The target is a glyoxalase/bleomycin resistance protein/dioxygenase from Sphingomonadales.

Target sequence: MAARLAKPSLDAGLVSNDLDGLIRFYNGVLGLPLAGSVDIPNVGQVTRFQVGDSVLRVLVPLDPAQPPPAGPRFSSTAGIRYLALRIGNLAETVEQVAQAGFTIAVPLHTLRPGVRVALVEDADGNTIELMEESAP

Starting nanobody, numbered sequentially along its chain: QVQLVESGGGLVQPGGSLRLSCAASGRLSNNYALNWVRQPPGKGLEWVSGIFLKDNTTTYADSVEGRFTIIRDNDKKMVYLQMTSLKTEDTAVYYCARTHEFFSFFDYEGQGTQVTVSS

Computed backbone of the complex, before any changes:
């Protein structure tokens, strides 16, 4: 028996103490639309970004969250460590991320024939993989 | 685990040529690529060129295509970057880095080799 997906996509959630920084990154730089906010009593505020058919949720808890464990790479610590976006304008997007002052952890390069990638970081240092595929 | 050691940097005039070397040791399977990346003064890393170990397909950044050539010597486990028509904007520390075809993090960067292009 397998779960029957009611929609063909996955949502993701971040916990952050810096909503303004995340808005600047996801909405301001990447252009992902804001899809509203809700206050949840005794928990915090959840703000949503629309990512195509998916939603990226940001919880700002009432009690500030602890920072994630330090490490030299996102792969140094187990867990959900990166998000990936497939985009059609990789070079332009990477330039906009850099101009806005966000970290380019791995510069734009050809990962394999027909596929270019870069790794960037949002305002909280979360790793975002930006991937561009050539049309067949 | 892999170790990558760069060499061959130096001072050269605009229009000149240099050949950088990357000696690779350790684990290098066909699922990897070897890359040249560079860091210009006061700037972040910039990818330059790559070669896929599966089939020796080569790739280049637009800024260097036609001027730089990445070359692999499988027997010596060496990768070279033949640079020609050098410009002042090519001034940087050049690094050799490994990537996996399904994982985009640059891995096992060496200590780098300085290339300075000036009159």
């Amino acid at each position: 028996m397998a779960a029957r997906l009611a929609k063909p996509s996955l949502d993701a959630g971040l916990v952050s103490n810096d909503l303004d920084g995340l808005i600047r990154f996801y909405n301001g730089v990447l252009g992902l639309p804001l899809a509203g906010s809700v206050d949840i009593p005794n928990v915090g505020q959840v703000t949503r970004f629309q990512v195509g058919d998916s939603v990226l949720r940001v919880l700002v808890p009432l009690d500030p969250a602890q920072p994630p464990p330090a490490g030299p790479r996102f792969s140094s610590t187990a867990g959900i460590r990166y998000l990936a976006l497939r985009i059609g304008n990789l070079a332009e997007t990477v330039e906009q991320v850099a101009q806005a002052g966000f970290t380019i952890a791995v510069p734009l390069h050809t990962l394999r024939p027909g596929v270019r990638v870069a790794l960037v970081e949002d305002a909280d240092g979360n790793t975002i993989e930006l991937m561009e595929e050539s049309a067949p | 685990q892999v170790q990558l050691v760069e060499s061959g940097g130096g001072l050269v005039q605009p229009g000149g040529s240099l050949r950088l070397s990357c000696a690779a040791s350790g684990r290098l399977s066909n699922n990897y690529a070897l890359n040249w990346v560079r860091q210009p003064p006061g700037k972040g890393l910039e990818w330059v060129s790559g070669i896929f170990l599966k089939d020796n397909t080569t790739t280049y950044a637009d800024s260097v295509e036609g001027r730089f050539t990445i070359i692999r010597d499988n027997d010596k486990k060496m990768v070279y970057l033949q640079m020609t028509s050098l410009k002042t904007e090519d001034t940087a520390v050049y690094y050799c880095a490994r990537t996996h075809e399904f994982f985009s993090f640059f891995d096992y960067e060496g200590q780098g080799t300085q290339v300075t292009v000036s009159s």

All structures and binding effects here are computed, and it would take experiments to confirm them.

## Round 1: D107M

Q: What happens when methionine replaces Asp107 in CDR3, the nanobody's third binding loop?

A: D107M is predicted to impair binding. Asp107 forms a salt bridge with target Arg73, which neutral methionine cannot do. The variant has no reliable modelled placement, so that explanation is an inference.

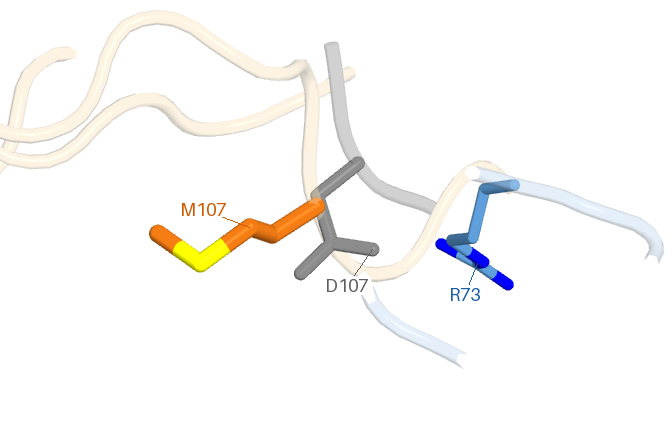
D107M, with the old side chain in gray, the new one in orange and target Arg73 in blue. These views use one predicted model apiece and draw its polar contacts as dashes; the discussion ignores those that don't recur across predictions.

## Round 2: F52R

Q: How does arginine fare in place of Phe52, in CDR2?

A: The prediction is that F52R impairs binding. Phe52 rests against target Thr110, Leu111, Arg112 and Pro113. A positive charge may be unwelcome beside Arg112, though the new arrangement is too uncertain to tell.

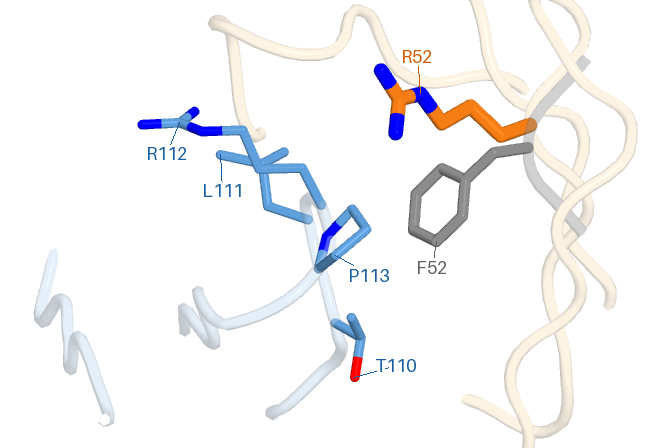
F52R with target Thr110, Leu111, Arg112 and Pro113.

## Round 3: F106Y

Q: What does adding a hydroxyl to CDR3's Phe106 do?

A: F106Y is expected to impair binding. Phe106 lies against target Val106, Pro107 and His109, a largely nonpolar patch that may accommodate a hydroxyl poorly. The variant cannot be positioned with confidence.

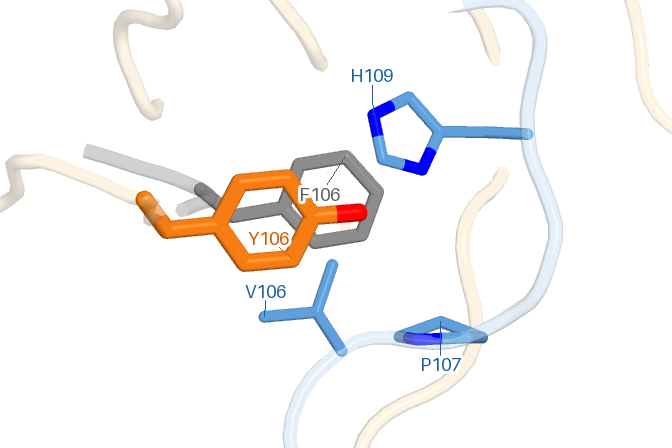
F106Y with target Val106, Pro107 and His109.

## Round 4: Y108W

Q: What if Tyr108, at the end of CDR3, becomes tryptophan?

A: Y108W leaves predicted binding about the same. Tyr108 only grazes target Arg73, and tryptophan finds no lasting partner. Binder Phe105 gains contact with target Leu119, but the starting design remains the incumbent.

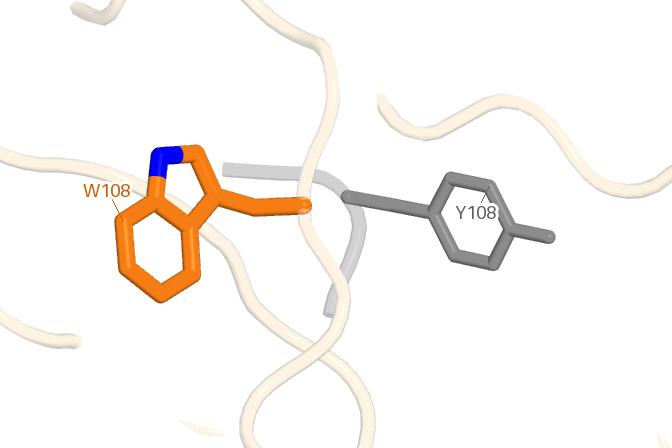
Y108W, with no target residue near enough to draw.

## Round 5: F105Y

Q: What does adding a hydroxyl to CDR3's Phe105 do?

A: F105Y is predicted to improve binding, and it joins the incumbent. Tyrosine keeps phenylalanine's contacts with target Arg73 and Val106, adds Phe74 and Leu119, and hydrogen-bonds to the Phe74 backbone. That bond plausibly anchors the ring among its nonpolar neighbours.

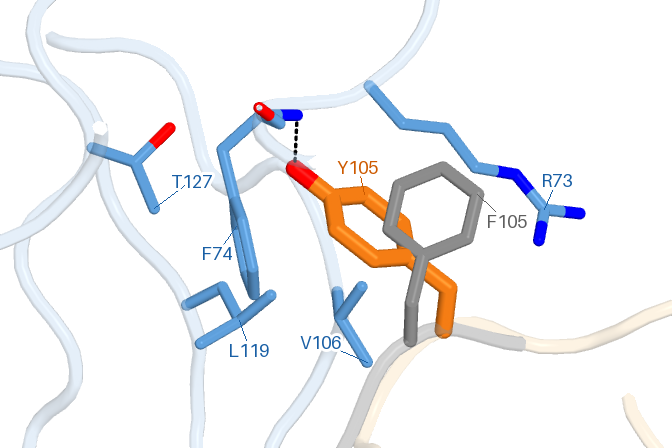
F105Y with target Arg73, Phe74, Val106, Leu119 and Thr127.

## Round 6: Y105V

Q: How does valine compare with the binder's Tyr105?

A: Y105V impairs computed binding. The short branched side chain touches only target Phe74 and loses the hydrogen bond, while binder Ser104 loses contact with target Leu119. Valine seems too small to span this site.

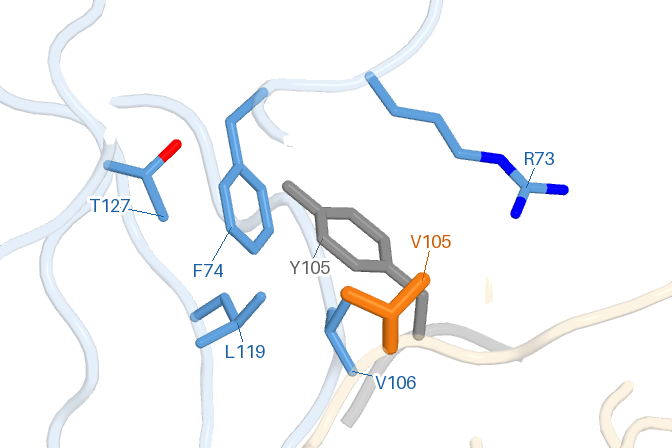
Y105V with target Arg73, Phe74, Val106, Leu119 and Thr127.

## Round 7: F52Y

Q: What follows when the binder's Phe52 becomes tyrosine?

A: F52Y is predicted to impair binding. Where phenylalanine covers the target stretch from Thr110 to Pro113, tyrosine meets only Pro113. The extra hydroxyl may push the ring out of position.

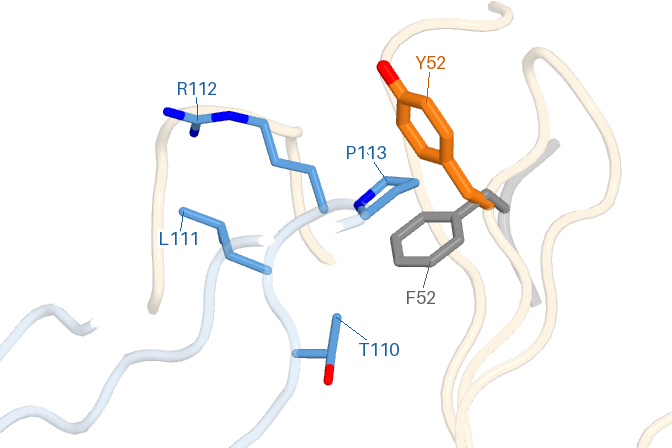
F52Y with target Thr110, Leu111, Arg112 and Pro113.

## Round 8: Y105D

Q: What does a negative charge do at binder position 105?

A: Binding is expected to be impaired by Y105D. Aspartate forms a salt bridge with target Arg73 and still touches Phe74 and Leu119, but gives up Val106 and the backbone hydrogen bond. The charge pair apparently cannot compensate.

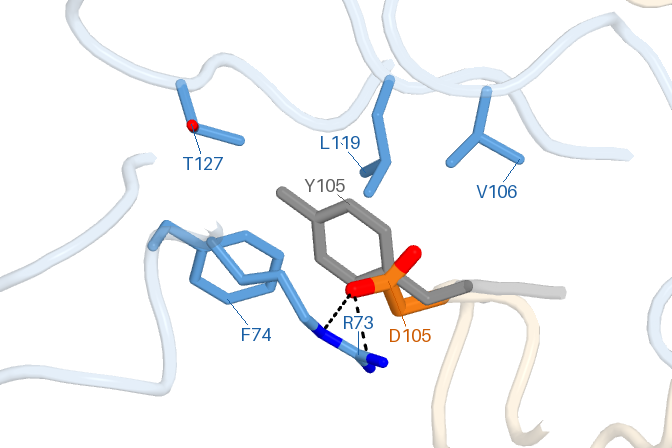
Y105D with target Arg73, Phe74, Val106, Leu119 and Thr127.

## Round 9: Y105L

Q: What if leucine replaces the binder's Tyr105?

A: Y105L impairs modelled binding. Of tyrosine's target partners, leucine keeps only Arg73, and the hydrogen bond disappears. This suggests that nonpolar bulk alone is insufficient here.

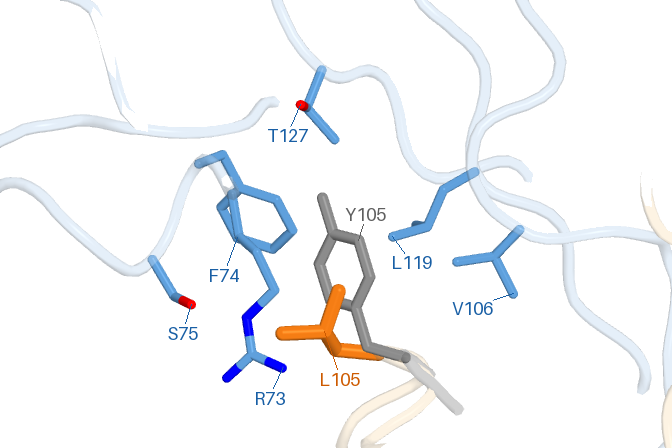
Y105L with target Arg73, Phe74, Ser75, Val106, Leu119 and Thr127.

## Round 10: D107V

Q: How does valine fare in place of the binder's Asp107?

A: D107V is predicted to impair binding. The salt bridge to target Arg73 gives way to a glancing touch, which points to the negative charge as the useful feature.

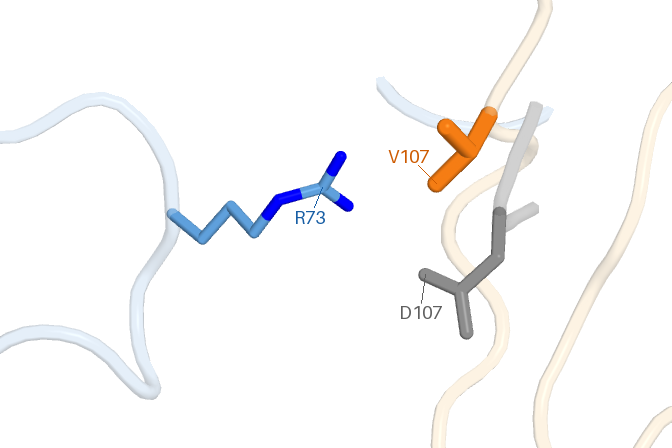
D107V with target Arg73.

## Round 11: F103Y

Q: What follows when CDR3's Phe103 becomes tyrosine?

A: F103Y is predicted to improve binding greatly, making the incumbent F103Y/F105Y. Phe103 by now lies against target Phe74 and Ser75. Tyrosine keeps both contacts and adds a hydrogen bond to Ser75, so it seems to gain a polar partner at no cost in packing.

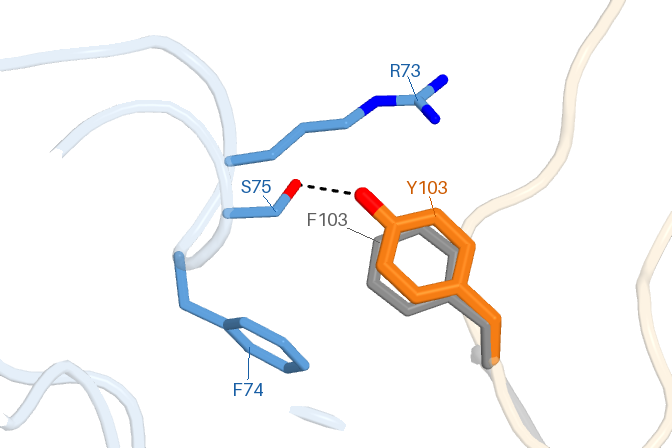
F103Y with target Arg73, Phe74 and Ser75.

## Round 12: Y103H

Q: How does histidine compare with the binder's Tyr103?

A: Y103H is expected to impair binding. Histidine retains the contact with target Phe74 and the hydrogen bond to Ser75, but its smaller ring no longer nestles against that serine. The bond alone appears insufficient.

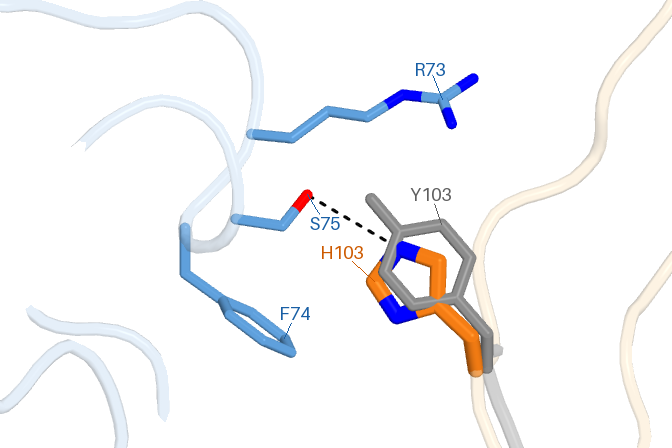
Y103H with target Arg73, Phe74 and Ser75.

## Round 13: Y103W

Q: What does tryptophan do at binder position 103?

A: Predicted binding is essentially unchanged by Y103W, so the incumbent keeps tyrosine. Tryptophan covers target Phe74 and Ser75 without the hydrogen bond. Its broader surface may make up the difference.

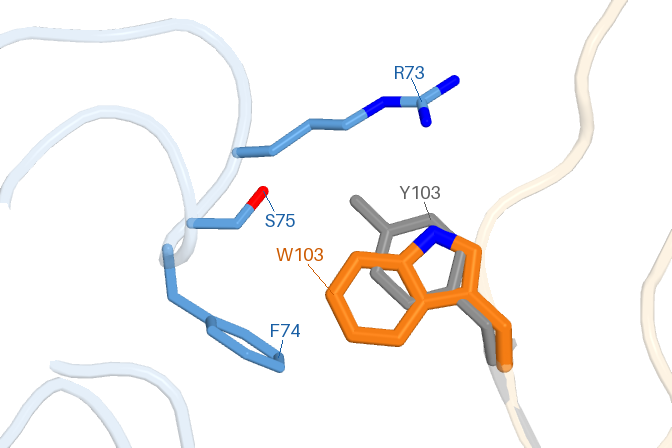
Y103W with target Arg73, Phe74 and Ser75.

## Round 14: E101P

Q: What if proline replaces Glu101 in CDR3?

A: E101P improves computed binding and is carried forward. Both residues lean on target Arg112 and make a backbone hydrogen bond to it, so the contacts do not explain the gain. Proline restricts backbone motion and may hold the loop nearer its bound shape.

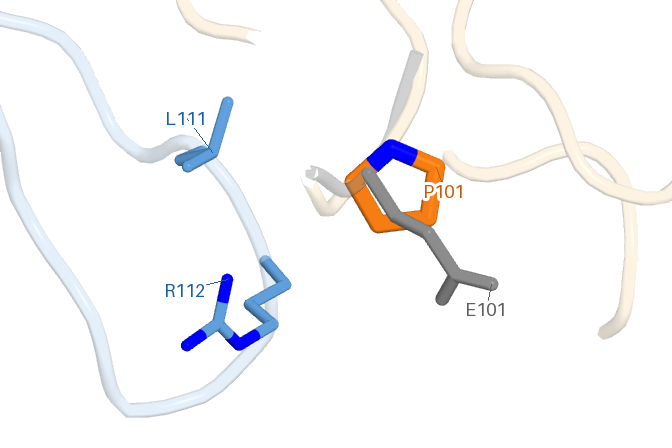
E101P with target Leu111 and Arg112.

## Round 15: Y103F

Q: With Pro101 in place, what happens when the binder's Tyr103 returns to phenylalanine?

A: Y103F is predicted to impair binding. The ring still meets target Phe74 and Ser75, but the hydrogen bond to Ser75 goes. So does a backbone hydrogen bond between binder Ser104 and target His109, hinting that the effect spreads along the loop.

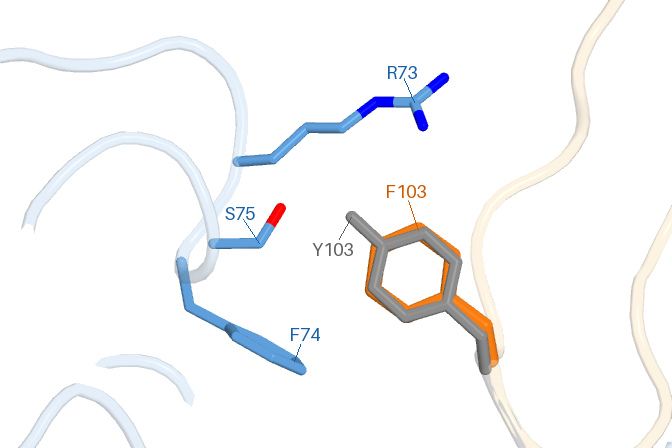
Y103F with target Arg73, Phe74 and Ser75.

## Round 16: D107G

Q: What does glycine do in place of the binder's Asp107?

A: D107G is expected to impair binding severely. The salt bridge to target Arg73 vanishes with no stable contact in its place, and binder Ser104 loses its backbone bond to target His109. Glycine's flexibility may compound the loss of charge.

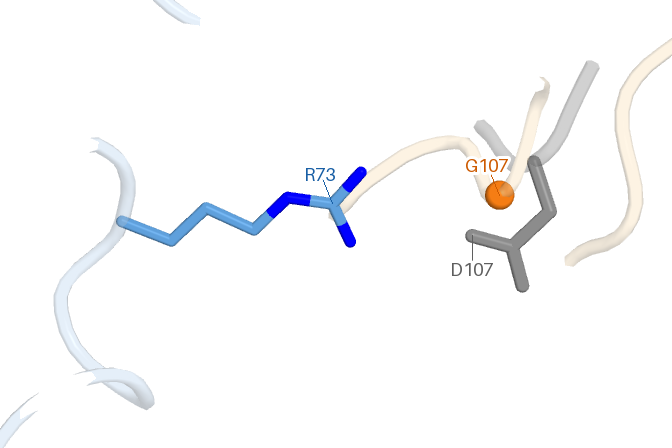
D107G with target Arg73.

## Round 17: H100K

Q: How does lysine fare in place of CDR3's His100?

A: H100K impairs modelled binding. Either residue merely brushes target Leu111, but neighbouring binder Pro101 loses its packing against target Arg112. The cost may be indirect, through the shape of the loop.

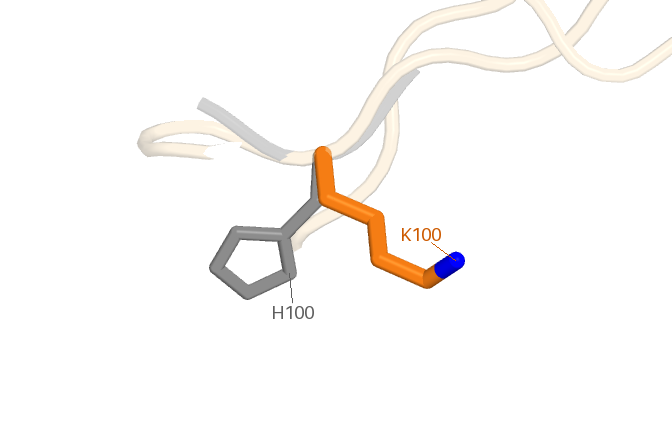
H100K, with no target residue near enough to draw.

## Round 18: Y105F

Q: What happens when the incumbent's Tyr105 returns to phenylalanine?

A: Y105F is predicted to impair binding sharply. The ring still contacts target Arg73, Phe74, Val106 and Leu119, but the hydrogen bond to the Phe74 backbone is lost, along with binder Ser104's backbone bond to target His109. Because the packing partners remain, the hydroxyl looks decisive.

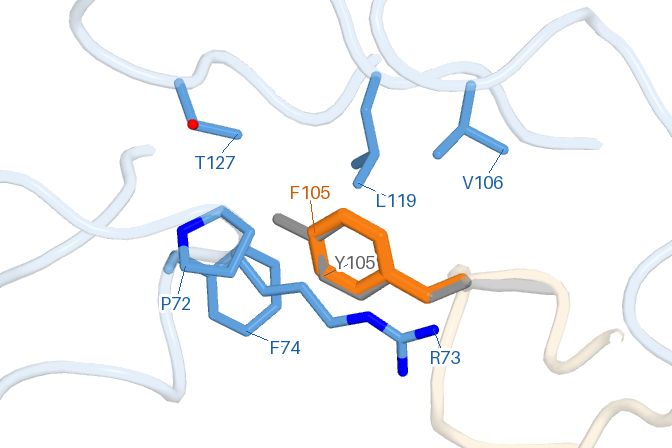
Y105F with target Pro72, Arg73, Phe74, Val106, Leu119 and Thr127.

## The resulting design

The best design is E101P/F103Y/F105Y. Its interface is modelled with confidence, and it is predicted to bind far better than the starting nanobody.

Final sequence: QVQLVESGGGLVQPGGSLRLSCAASGRLSNNYALNWVRQPPGKGLEWVSGIFLKDNTTTYADSVEGRFTIIRDNDKKMVYLQMTSLKTEDTAVYYCARTHPFYSYFDYEGQGTQVTVSS

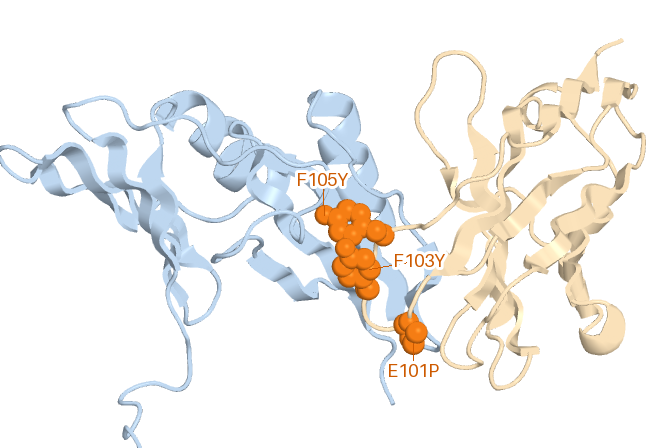
The whole final complex, with the target pale blue, the binder pale orange and the E101P/F103Y/F105Y side chains as orange spheres.

## What this target wants from a binder

The predictions favor an aromatic CDR3 that combines close packing with polar bonds to the target's Arg73–Ser75 loop. Binder position 105 does best with tyrosine, whose ring reaches target Val106 and Leu119 while it bonds to the Phe74 backbone. Binder position 103 favors a large ring, either tyrosine or tryptophan, against target Phe74 and Ser75. Binder position 107 favors aspartate, paired with target Arg73, and position 101 prefers proline to glutamate beside target Arg112.

The binder's Phe52 and Phe106 are best left as plain rings, the first over target Thr110–Pro113 and the second over target Val106, Pro107 and His109. Binder Ser104 hydrogen-bonds to target His109 and Glu129, and binder Leu45, Trp47, Thr59 and Phe102 add packing, though no edit tests these positions.

In the binder, the predictions argue against neutral replacements for Asp107, smaller side chains at 103 or 105, arginine at 52 and lysine at 100. They also argue against adding hydroxyls indiscriminately: changing phenylalanine to tyrosine is predicted to improve binding at 103 and 105, where it brings a hydrogen bond to the target, and to impair it at 52 and 106.